# A minibinder against a bacterial DUF2283 domain-containing protein

The target is a bacterial DUF2283 domain-containing protein: MKDIYYDAEGDILTVNFPHAKVKKETGLEIADTIVLYFDTVEEKPLQMIFICYNRLVQYSRRKPIVLDKLASYPKRLQRLVLKLIQQAPVSNFLEVKALDKDSRHTVRVKKLVLEPKLLEAA

The starting design is a 90-residue minibinder: RLRHLIVLEPEFKDSEDVDYSNKRNKDGSAEAEIEINGKKYRVELSGNEARVYDADGNELTIKRDGDRITVYDADGEPILRFKVRIFPIQ

Predicted starting complex, target first:
Amino acid sequence: MKDIYYDAEGDILTVNFPHAKVKKETGLEIADTIVLYFDTVEEKPLQMIFICYNRLVQYSRRKPIVLDKLASYPKRLQRLVLKLIQQAPVSNFLEVKALDKDSRHTVRVKKLVLEPKLLEAA
Amino acid sequence: RLRHLIVLEPEFKDSEDVDYSNKRNKDGSAEAEIEINGKKYRVELSGNEARVYDADGNELTIKRDGDRITVYDADGEPILRFKVRIFPIQ
């Protein structure tokens, strides 16, 4: 099983989520420099990659990141991504809030504190 | 360790019935399969090159505008658009 690991030289956090055999993988950049891989058949997260992780934590603390990239993706994928990022285990790494009238969402990237429950499903 | 991560940002019309998947190859290239209203397309990305094929294996015409790629059918109608992001990840 692959775990959570951080590449300090590149400032890259990689989160590997526990999952069954992958049926249909896809990967999308859900916010600038945040990439989520997920299974569109099983509807489960597979891997999330934060490029410039510490910068994302600091910036999003001051100014939550608007998920405006999602609007260009197929509607089914938009809905699935929004579902997945609002559930454990993904929500252990992202704080997701809905914007009022726009149906858009914002995220803050959580500072990682390693604990046994980070990868548990909801 | 991957040296590059190639990610597609597909763009589709709201009215389209779309099925989309992609995968990463060990050599750093990427592939995507896209089905739009029952028609299948295959995208291959390697370095700066992109190639798109229809279900019969015919290579389709593409045009680039920065990081955005538009794919055209034989009649010259745009049928698919996507952006390509490449991240150096060591």
């Amino acid at each position: 099983m692959k775990d959570i690991y951080y590449d300090a030289e590149g400032d890259i956090l990689t989160v590997n989520f526990p999952h069954a055999k992958v049926k249909k993988e896809t990967g999308l950049e859900i916010a600038d420099t945040i990439v989520l891989y997920f299974d569109t058949v099983e509807e489960k997260p597979l891997q999330m990659i934060f490029i410039c992780y510490n910068r994302l934590v600091q910036y999003s603390r001051r100014k939550p990141i608007v998920l405006d990239k999602l609007a260009s993706y197929p509607k089914r994928l938009q809905r699935l991504v929004l579902k997945l990022i609002q559930q454990a285990p993904v929500s252990n790494f992202l704080e997701v809030k809905a914007l009022d009238k726009d149906s858009r969402h914002t995220v803050r990237v959580k500072k990682l504190v390693l604990e046994p429950k980070l990868l548990e499903a909801a | 360790r991957l040296r590059h991560l190639i990610v597609l940002e597909p763009e589709f019309k709201d009215s389209e019935d779309v099925d989309y998947s992609n995968k990463r190859n060990k050599d750093g290239s990427a592939e995507a399969e896209i089905e739009i209203n029952g028609k299948k397309y295959r995208v291959e990305l390697s370095g700066n090159e992109a190639r798109v094929y229809d279900a019969d294996g015919n290579e389709l015409t593409i045009k680039r505008d920065g990081d955005r790629i538009t794919v055209y059918d034989a009649d010259g109608e745009p049928i698919l658009r996507f952006k390509v992001r490449i991240f150096p990840i060591q």

Every structure and binding outcome here is a computational prediction, not an assay result.

The binder sits on the target through three strands and a loop. Its first strand lays Leu5 and Val7 on a hydrophobic patch of target Leu28, Val35 and Tyr37, and the following loop passes target Pro74. Its second strand runs along target Lys24 to Gly27, while its eighth brings Arg85 to target Glu29 and Asp32. Each candidate mutates the reference, the best binder so far.

## The charged contacts and the target's strand edge

The first candidate combines Glu11→Gln, Tyr20→His and Arg85→Met. Glu11 grazes target Ser72, Tyr20 rests on target Leu77, and Arg85 forms salt bridges to target Glu29 and Asp32. With these mutations, predicted binding gets much worse. No reliable pose emerges. Removing the positive charge is a plausible cause, though the smaller ring at 20 may contribute.

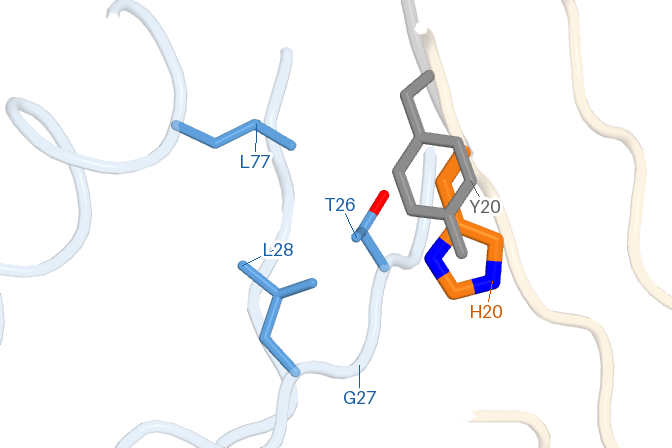
Tyr20→His near target Thr26, Leu28 and Leu77, with the old side chain gray, the new one orange and target residues blue. Each close-up shows one of several predicted models, with close polar atoms joined by dashes; the discussion ignores those that don't recur across predictions.

Next come Glu9→Asn and Glu16→Asp. Glu9 pairs with target Lys69 and touches Tyr73, but also lies near the target's acidic Glu29; Glu16 has no steady partner. The change helps predicted binding, and both mutations enter the reference. Asn9 hydrogen-bonds to target Tyr73 and the Glu29 backbone, while Asp16 remains free. The binder's loop also engages, with Phe12 bonding to target Ser72 and Asp14 to target Lys75. Trading charge repulsion for a neutral amide probably outweighs the lost salt bridge.

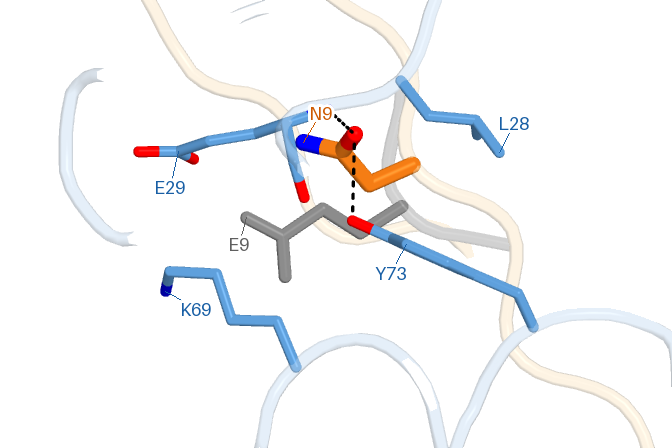
Glu9→Asn among target Leu28, Glu29, Lys69 and Tyr73.

Asp14→Trp, Arg24→Gln and Arg85→Lys alter residues that form salt bridges with target Lys75, Glu25, and the Glu29/Asp32 pair, respectively. This candidate is expected to fall far short of the reference. The pose shifts, Trp14 and Gln24 find no lasting partners, and Lys85 keeps Glu29 but misses Asp32. Arginine's broad guanidinium group may span the two acids better than lysine's amine can.

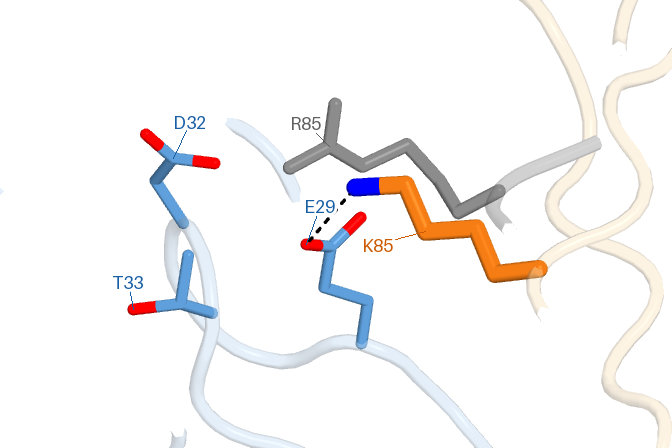
Arg85→Lys beside target Glu29, Asp32 and Thr33.

Another candidate carries Asn9→Asp, Glu11→Asp and Tyr20→Trp. Asn9 bonds to target Glu29 and Tyr73, Glu11 touches target Ser72, and Tyr20 lies on target Thr26 and Leu77. Relative to the reference, it is predicted to bind far worse. Asp9 loses its contacts and Asp11 only brushes Ser72; Trp20 bonds to Thr26 and Gly27 but leaves Leu77. Aspartate cannot donate hydrogen bonds as asparagine does, and probably restores the repulsion with Glu29.

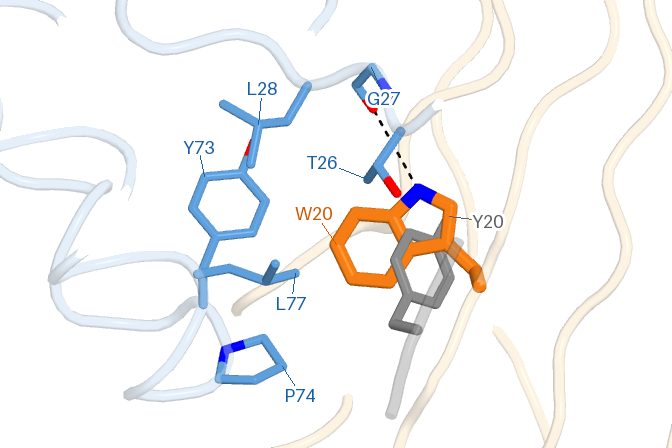
Tyr20→Trp with target Thr26, Gly27, Leu28 and Leu77.

## The hydrophobic patch and the loop

Leu5→Gly and Val7→Ala come with Arg24→Ile. Leu5 now skims target Tyr37 and Ile49, Val7 sits on target Leu28 and Val35, and Arg24 contacts target Glu25, Tyr37 and Gln47. Here, predicted binding drops sharply. The model gives no dependable placement, plausibly because hydrophobic cover and a salt bridge disappear together.

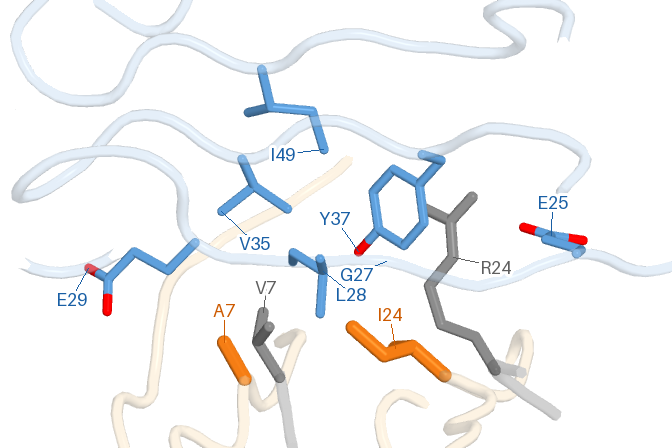
Arg24→Ile and Val7→Ala near target Glu25, Leu28, Val35 and Tyr37.

Ile6→Leu, Phe12→Tyr and Ser21→Gly follow. Ile6 grazes target Tyr37, Phe12 bonds to the target's Ser72 backbone and covers Pro74, and Ser21 leans on target Lys24. The change hurts modelled binding. Leu6 and Tyr12 behave like their predecessors, but Gly21 hardly reaches Lys24, and binder Glu11 leaves Ser72. A flexible glycine may loosen the second strand.

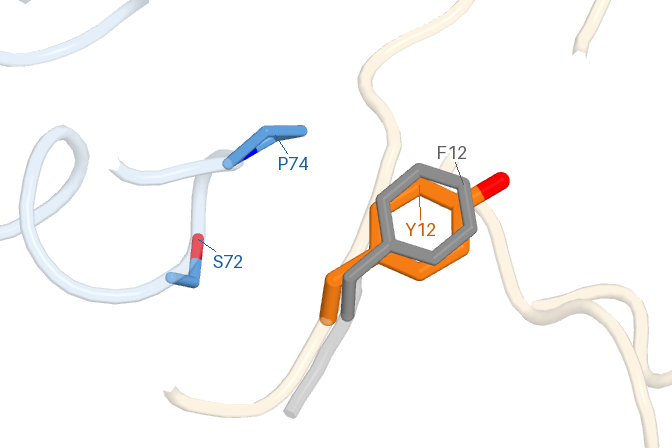
Phe12→Tyr beside target Ser72 and Pro74.

Glu11→Asn and Asp14→Thr neutralize loop acids that contact target Ser72 and Lys75, respectively. The candidate is expected to roughly equal the reference, which stays in place. Asn11 still touches Ser72, while Thr14 gives up the salt bridge, suggesting that this ion pair adds little.

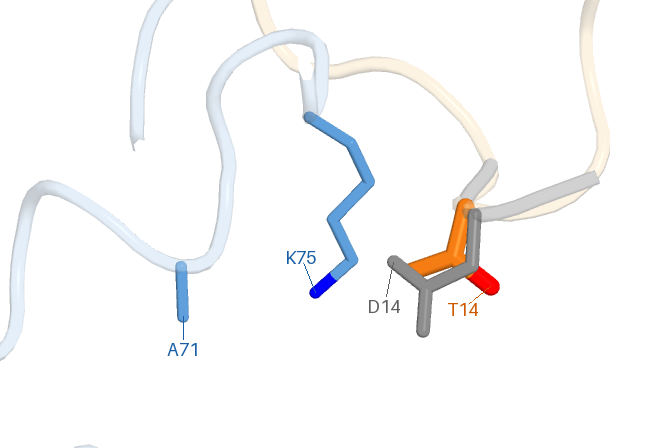
Asp14→Thr near target Ala71 and Lys75.

## The second strand

Asp19→Gln is paired with Asn22→Phe. Asp19 forms a salt bridge with target Lys24; Asn22 bonds to the backbone of target Glu25 and Gly27 and lies against Thr26. Compared with the reference, the modelled candidate binds much worse. Gln19 merely brushes target Arg76, and Phe22 contacts target Thr26 and Tyr37 in place of the old backbone bonds. The ring may be too bulky for close strand pairing, though the lost salt bridge could also matter.

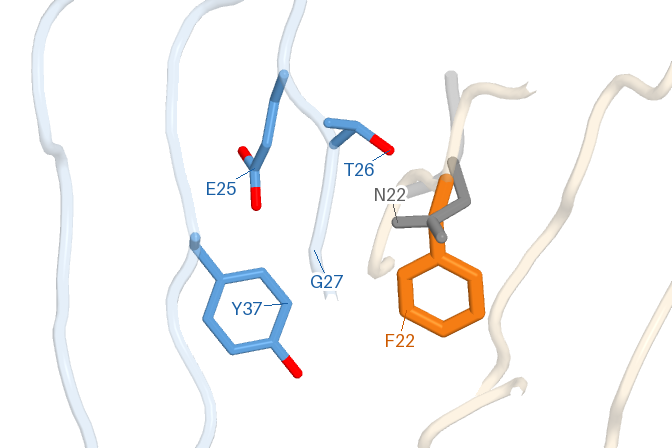
Asn22→Phe with target Glu25, Thr26, Gly27 and Tyr37.

Asn22→Ser changes the same strand-pairing residue, alongside Gly47→Pro in a loop with no steady target contact. With this pair, predicted binding gets better, and both are carried forward. Ser22 keeps the bonds to target Glu25 and Gly27, and binder Leu5 settles onto target Tyr37 and Ile49. A small polar residue seems to suit this strand edge, although Pro47, still out of contact, could help by stiffening its loop.

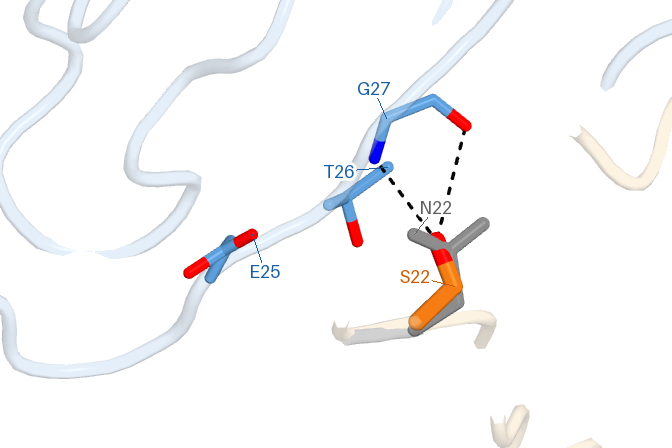
Asn22→Ser along target Glu25, Thr26 and Gly27.

## The first strand and its loop

One candidate brings together Val7→Ile, Asn9→Leu and Leu45→Ile. Val7 covers target Leu28 and Val35, Asn9 bonds to target Glu29 and Tyr73, and Leu45 has no regular partner. These mutations hurt predicted binding. Ile7 exchanges Leu28 for Glu29, Leu9 touches Tyr73 without hydrogen bonding, and Ile45 stays clear. Position 9 apparently needs polar groups as well as neutrality.

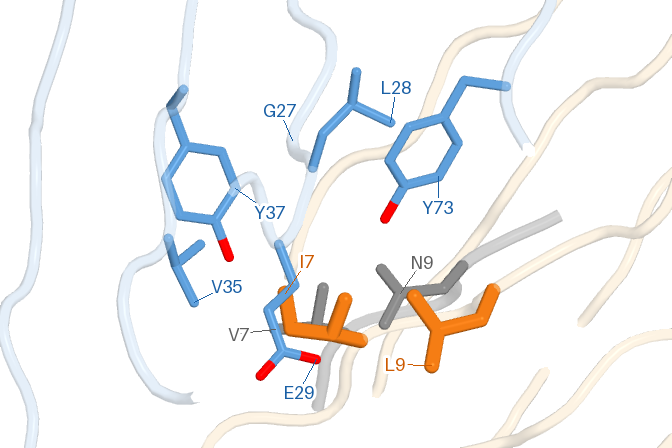
Val7→Ile and Asn9→Leu near target Leu28, Glu29, Val35 and Tyr73.

Leu5→Val shortens a residue resting on target Tyr37 and Ile49, while Gln90→Arg changes a terminus that grazes target Asp7. The candidate is expected to fall short of the reference. Val5 retains only Ile49, and Arg90 just skims target Asp7 and Glu9 without a salt bridge. Reduced cover of the hydrophobic patch is the likelier cause.

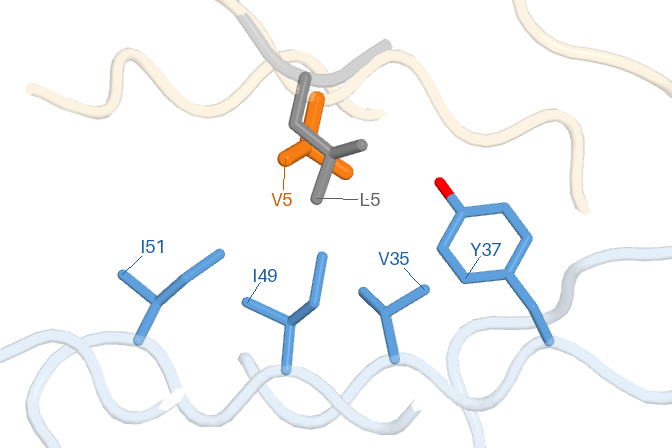
Leu5→Val over target Val35, Tyr37, Ile49 and Ile51.

Glu11→Gln and Phe12→Met arrive with Asp67→Glu. Glu11 touches target Ser72, Phe12 contacts target Ser72 and Pro74, and Asp67 makes no steady contact. Relative to the reference, this candidate is predicted to bind better, so all three are kept. Gln11 hydrogen-bonds to Ser72, Met12 preserves the backbone bond, and Glu67 remains free. Binder Pro10 takes over Pro74, and binder Asp16 pairs with target Arg79. The loop seems to seat better, and the first candidate's poor showing probably came from the mutations accompanying Gln11.

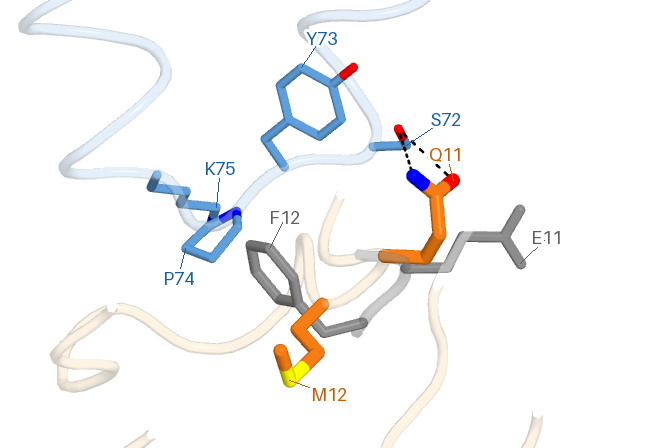
Phe12→Met and Glu11→Gln beside target Ser72, Tyr73 and Pro74.

Pro10→Ser replaces a ring lying against target Leu28 and Pro74, and Ser15→Phe a residue that brushes target Pro74 and Lys75. Here, computed binding gets far worse. Ser10 contacts target Ser72 and Tyr73 instead, Phe15 finds no partner, and binder Asn9 and Gln11 lose hydrogen bonds. Proline's rigidity may help hold its neighbors in position.

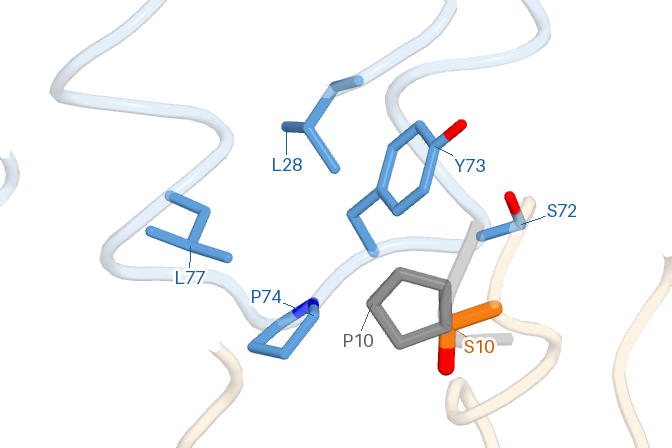
Pro10→Ser among target Leu28, Ser72, Tyr73 and Pro74.

Arg1→Lys changes a residue with no steady contact, and Leu5→Phe one that now rests on target Ile49. The change is about neutral for predicted binding and is not kept. Lys1 stays free and Phe5 adds target Val35, but binder Ile89 leaves target Ile12. The patch appears to accept a larger residue without a net gain.

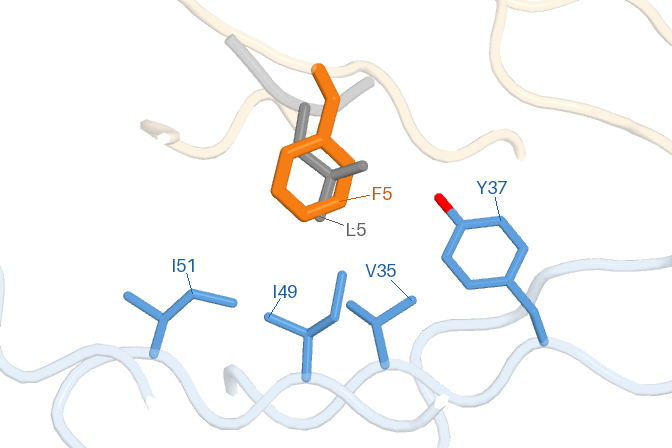
Leu5→Phe over target Val35, Tyr37, Ile49 and Ile51.

Val7→Arg and Phe87→Ile replace residues lying on target Leu28 and Val35, and on target Thr33 and Ile51, respectively. The candidate is expected to fall well below the reference. No convincing pose is found. Burying a charge on the hydrophobic patch is probably costly, and losing the aromatic ring may compound it.

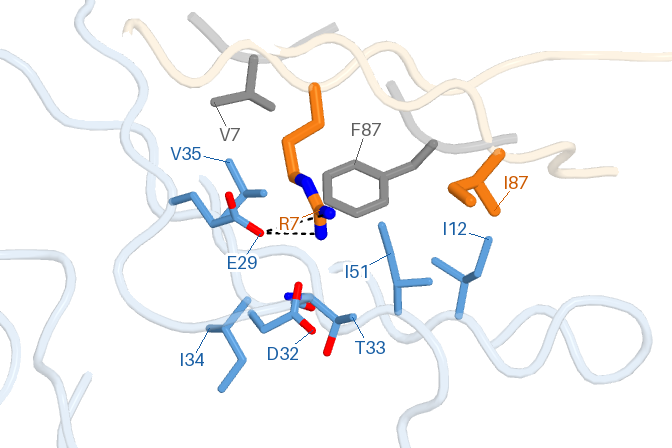
Val7→Arg and Phe87→Ile near target Glu29, Thr33, Val35 and Ile51.

Met12→Asn and Lys13→Val alter loop residues that both bond to the backbone of target Ser72. Relative to the reference, the modelled candidate binds about the same, and neither mutation is retained. Asn12 only grazes Ser72, Val13 touches target Pro74, and binder Asp16 loses target Arg79. The contacts do not explain why these losses cost so little.

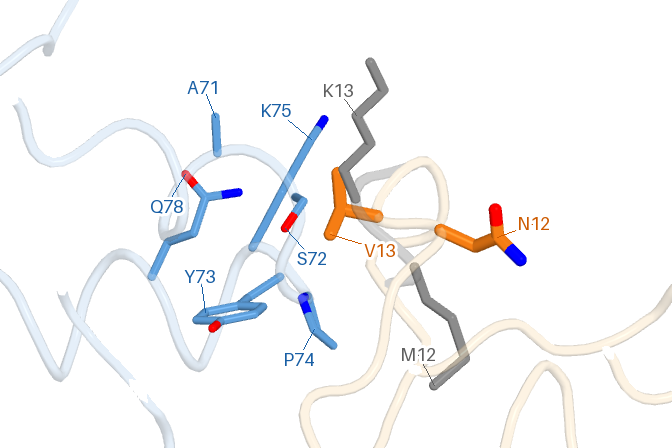
Lys13→Val and Met12→Asn beside target Ser72, Pro74 and Lys75.

## The second and eighth strands

Gln11→Asn shortens a residue bonded to target Ser72, while Ser22→Lys lengthens the one paired with target Glu25 and Gly27. With these two, predicted binding gets much worse. The pose shifts, Asn11 hardly meets Ser72, and Lys22 has no lasting contact. Since Asn11 was tolerated earlier, lysine is the stronger suspect: like phenylalanine, it may be too large here.

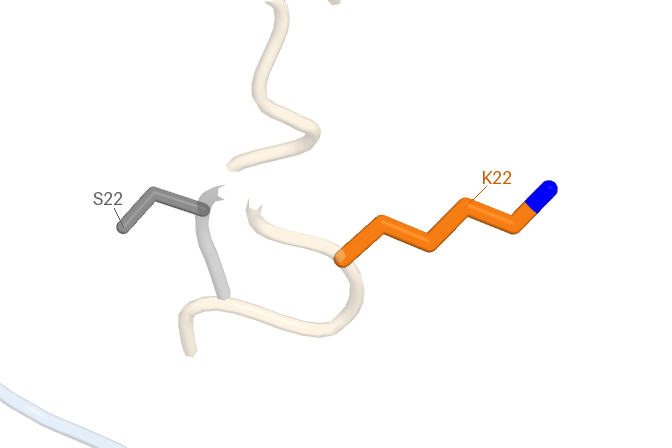
Ser22→Lys with the old binder laid onto the new pose, where no target residue is close enough to draw.

Asp19→Phe and Arg85→Phe replace the partners of target Lys24 and of target Glu29 and Asp32. The change greatly hurts predicted binding. Phe19 lies on target Arg76 and Phe85 against Glu29, but neither forms a salt bridge. Aromatic packing seems a poor substitute for complementary charge at these sites.

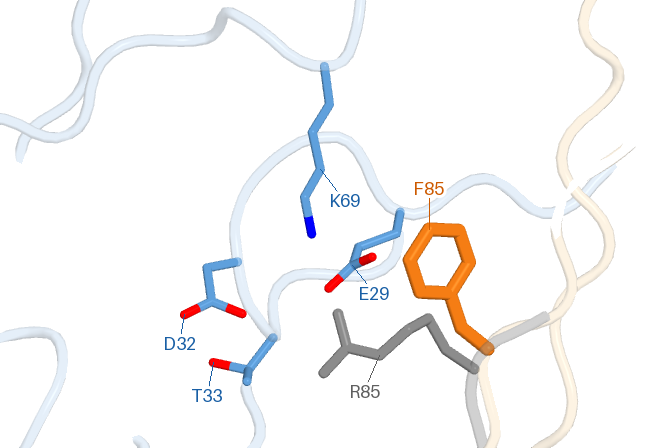
Arg85→Phe near target Glu29, Asp32, Thr33 and Lys69.

Leu8→Lys, Arg85→Pro and Ile89→Asn come together. Leu8 skims target Gly27 and Leu28, Arg85 bridges target Glu29 and Asp32, and Ile89 rests on target Ile12. This candidate is expected to fall far short of the reference. It has no reliable pose. Proline removes the charge and a backbone hydrogen-bond donor, possibly disrupting the strand, while the other mutations replace hydrophobic residues.

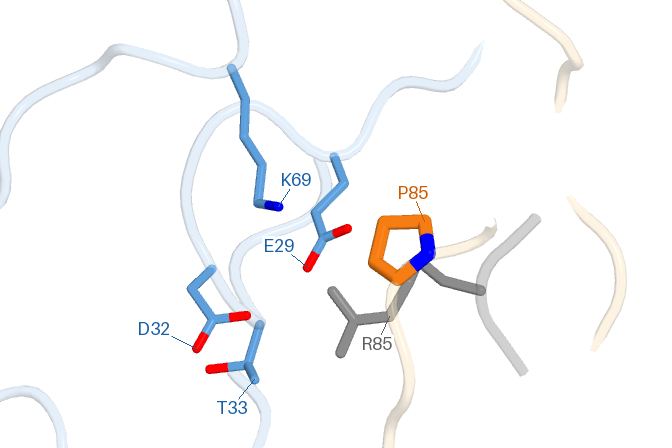
Arg85→Pro laid onto the earlier design's pose, near target Glu29, Asp32 and Lys69.

## What this target wants

The best design carries Glu9→Asn, Glu11→Gln, Phe12→Met, Glu16→Asp, Asn22→Ser, Gly47→Pro and Asp67→Glu. It has a confidently modelled interface and is predicted to bind far better than the start.

Its sequence is: RLRHLIVLNPQMKDSDDVDYSSKRNKDGSAEAEIEINGKKYRVELSPNEARVYDADGNELTIKRDGERITVYDADGEPILRFKVRIFPIQ

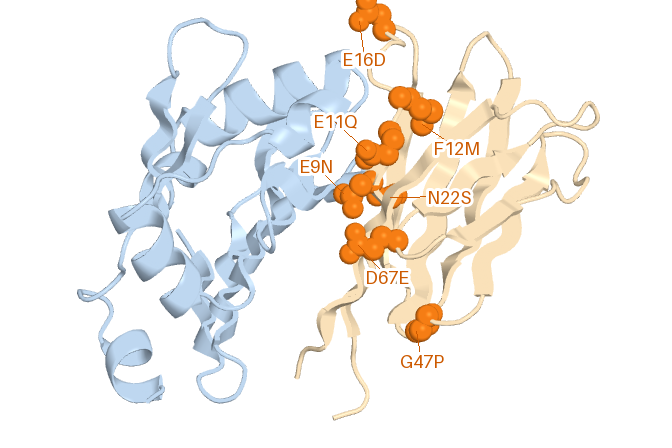
The final complex, with the target pale blue, the binder pale orange and side chains that differ from the start as orange spheres.

Because mutations came in groups, each positional preference is an inference. The predictions favor hydrophobic cover of the target's sheet: leucine or phenylalanine at binder position 5, valine at 7, and the original Phe87 and Ile89. They favor a neutral amide at 9, facing target Glu29 and Tyr73, followed by Pro10 and, tentatively, Gln11. Loop positions 12 to 14 appear more forgiving.

Along the target's strand edge, they favor keeping binder Tyr20 and Ser21, with a small polar residue at 22. They also favor complementary charges: binder Asp19 for target Lys24, Arg24 for target Glu25, and Arg85 for target Glu29 and Asp32. Every candidate altering one of those three is predicted to bind far worse. The predictions likewise argue against an acid or leucine at 9, a charge at 7, bulk at 22, and trimming the side chains that cover the hydrophobic patch.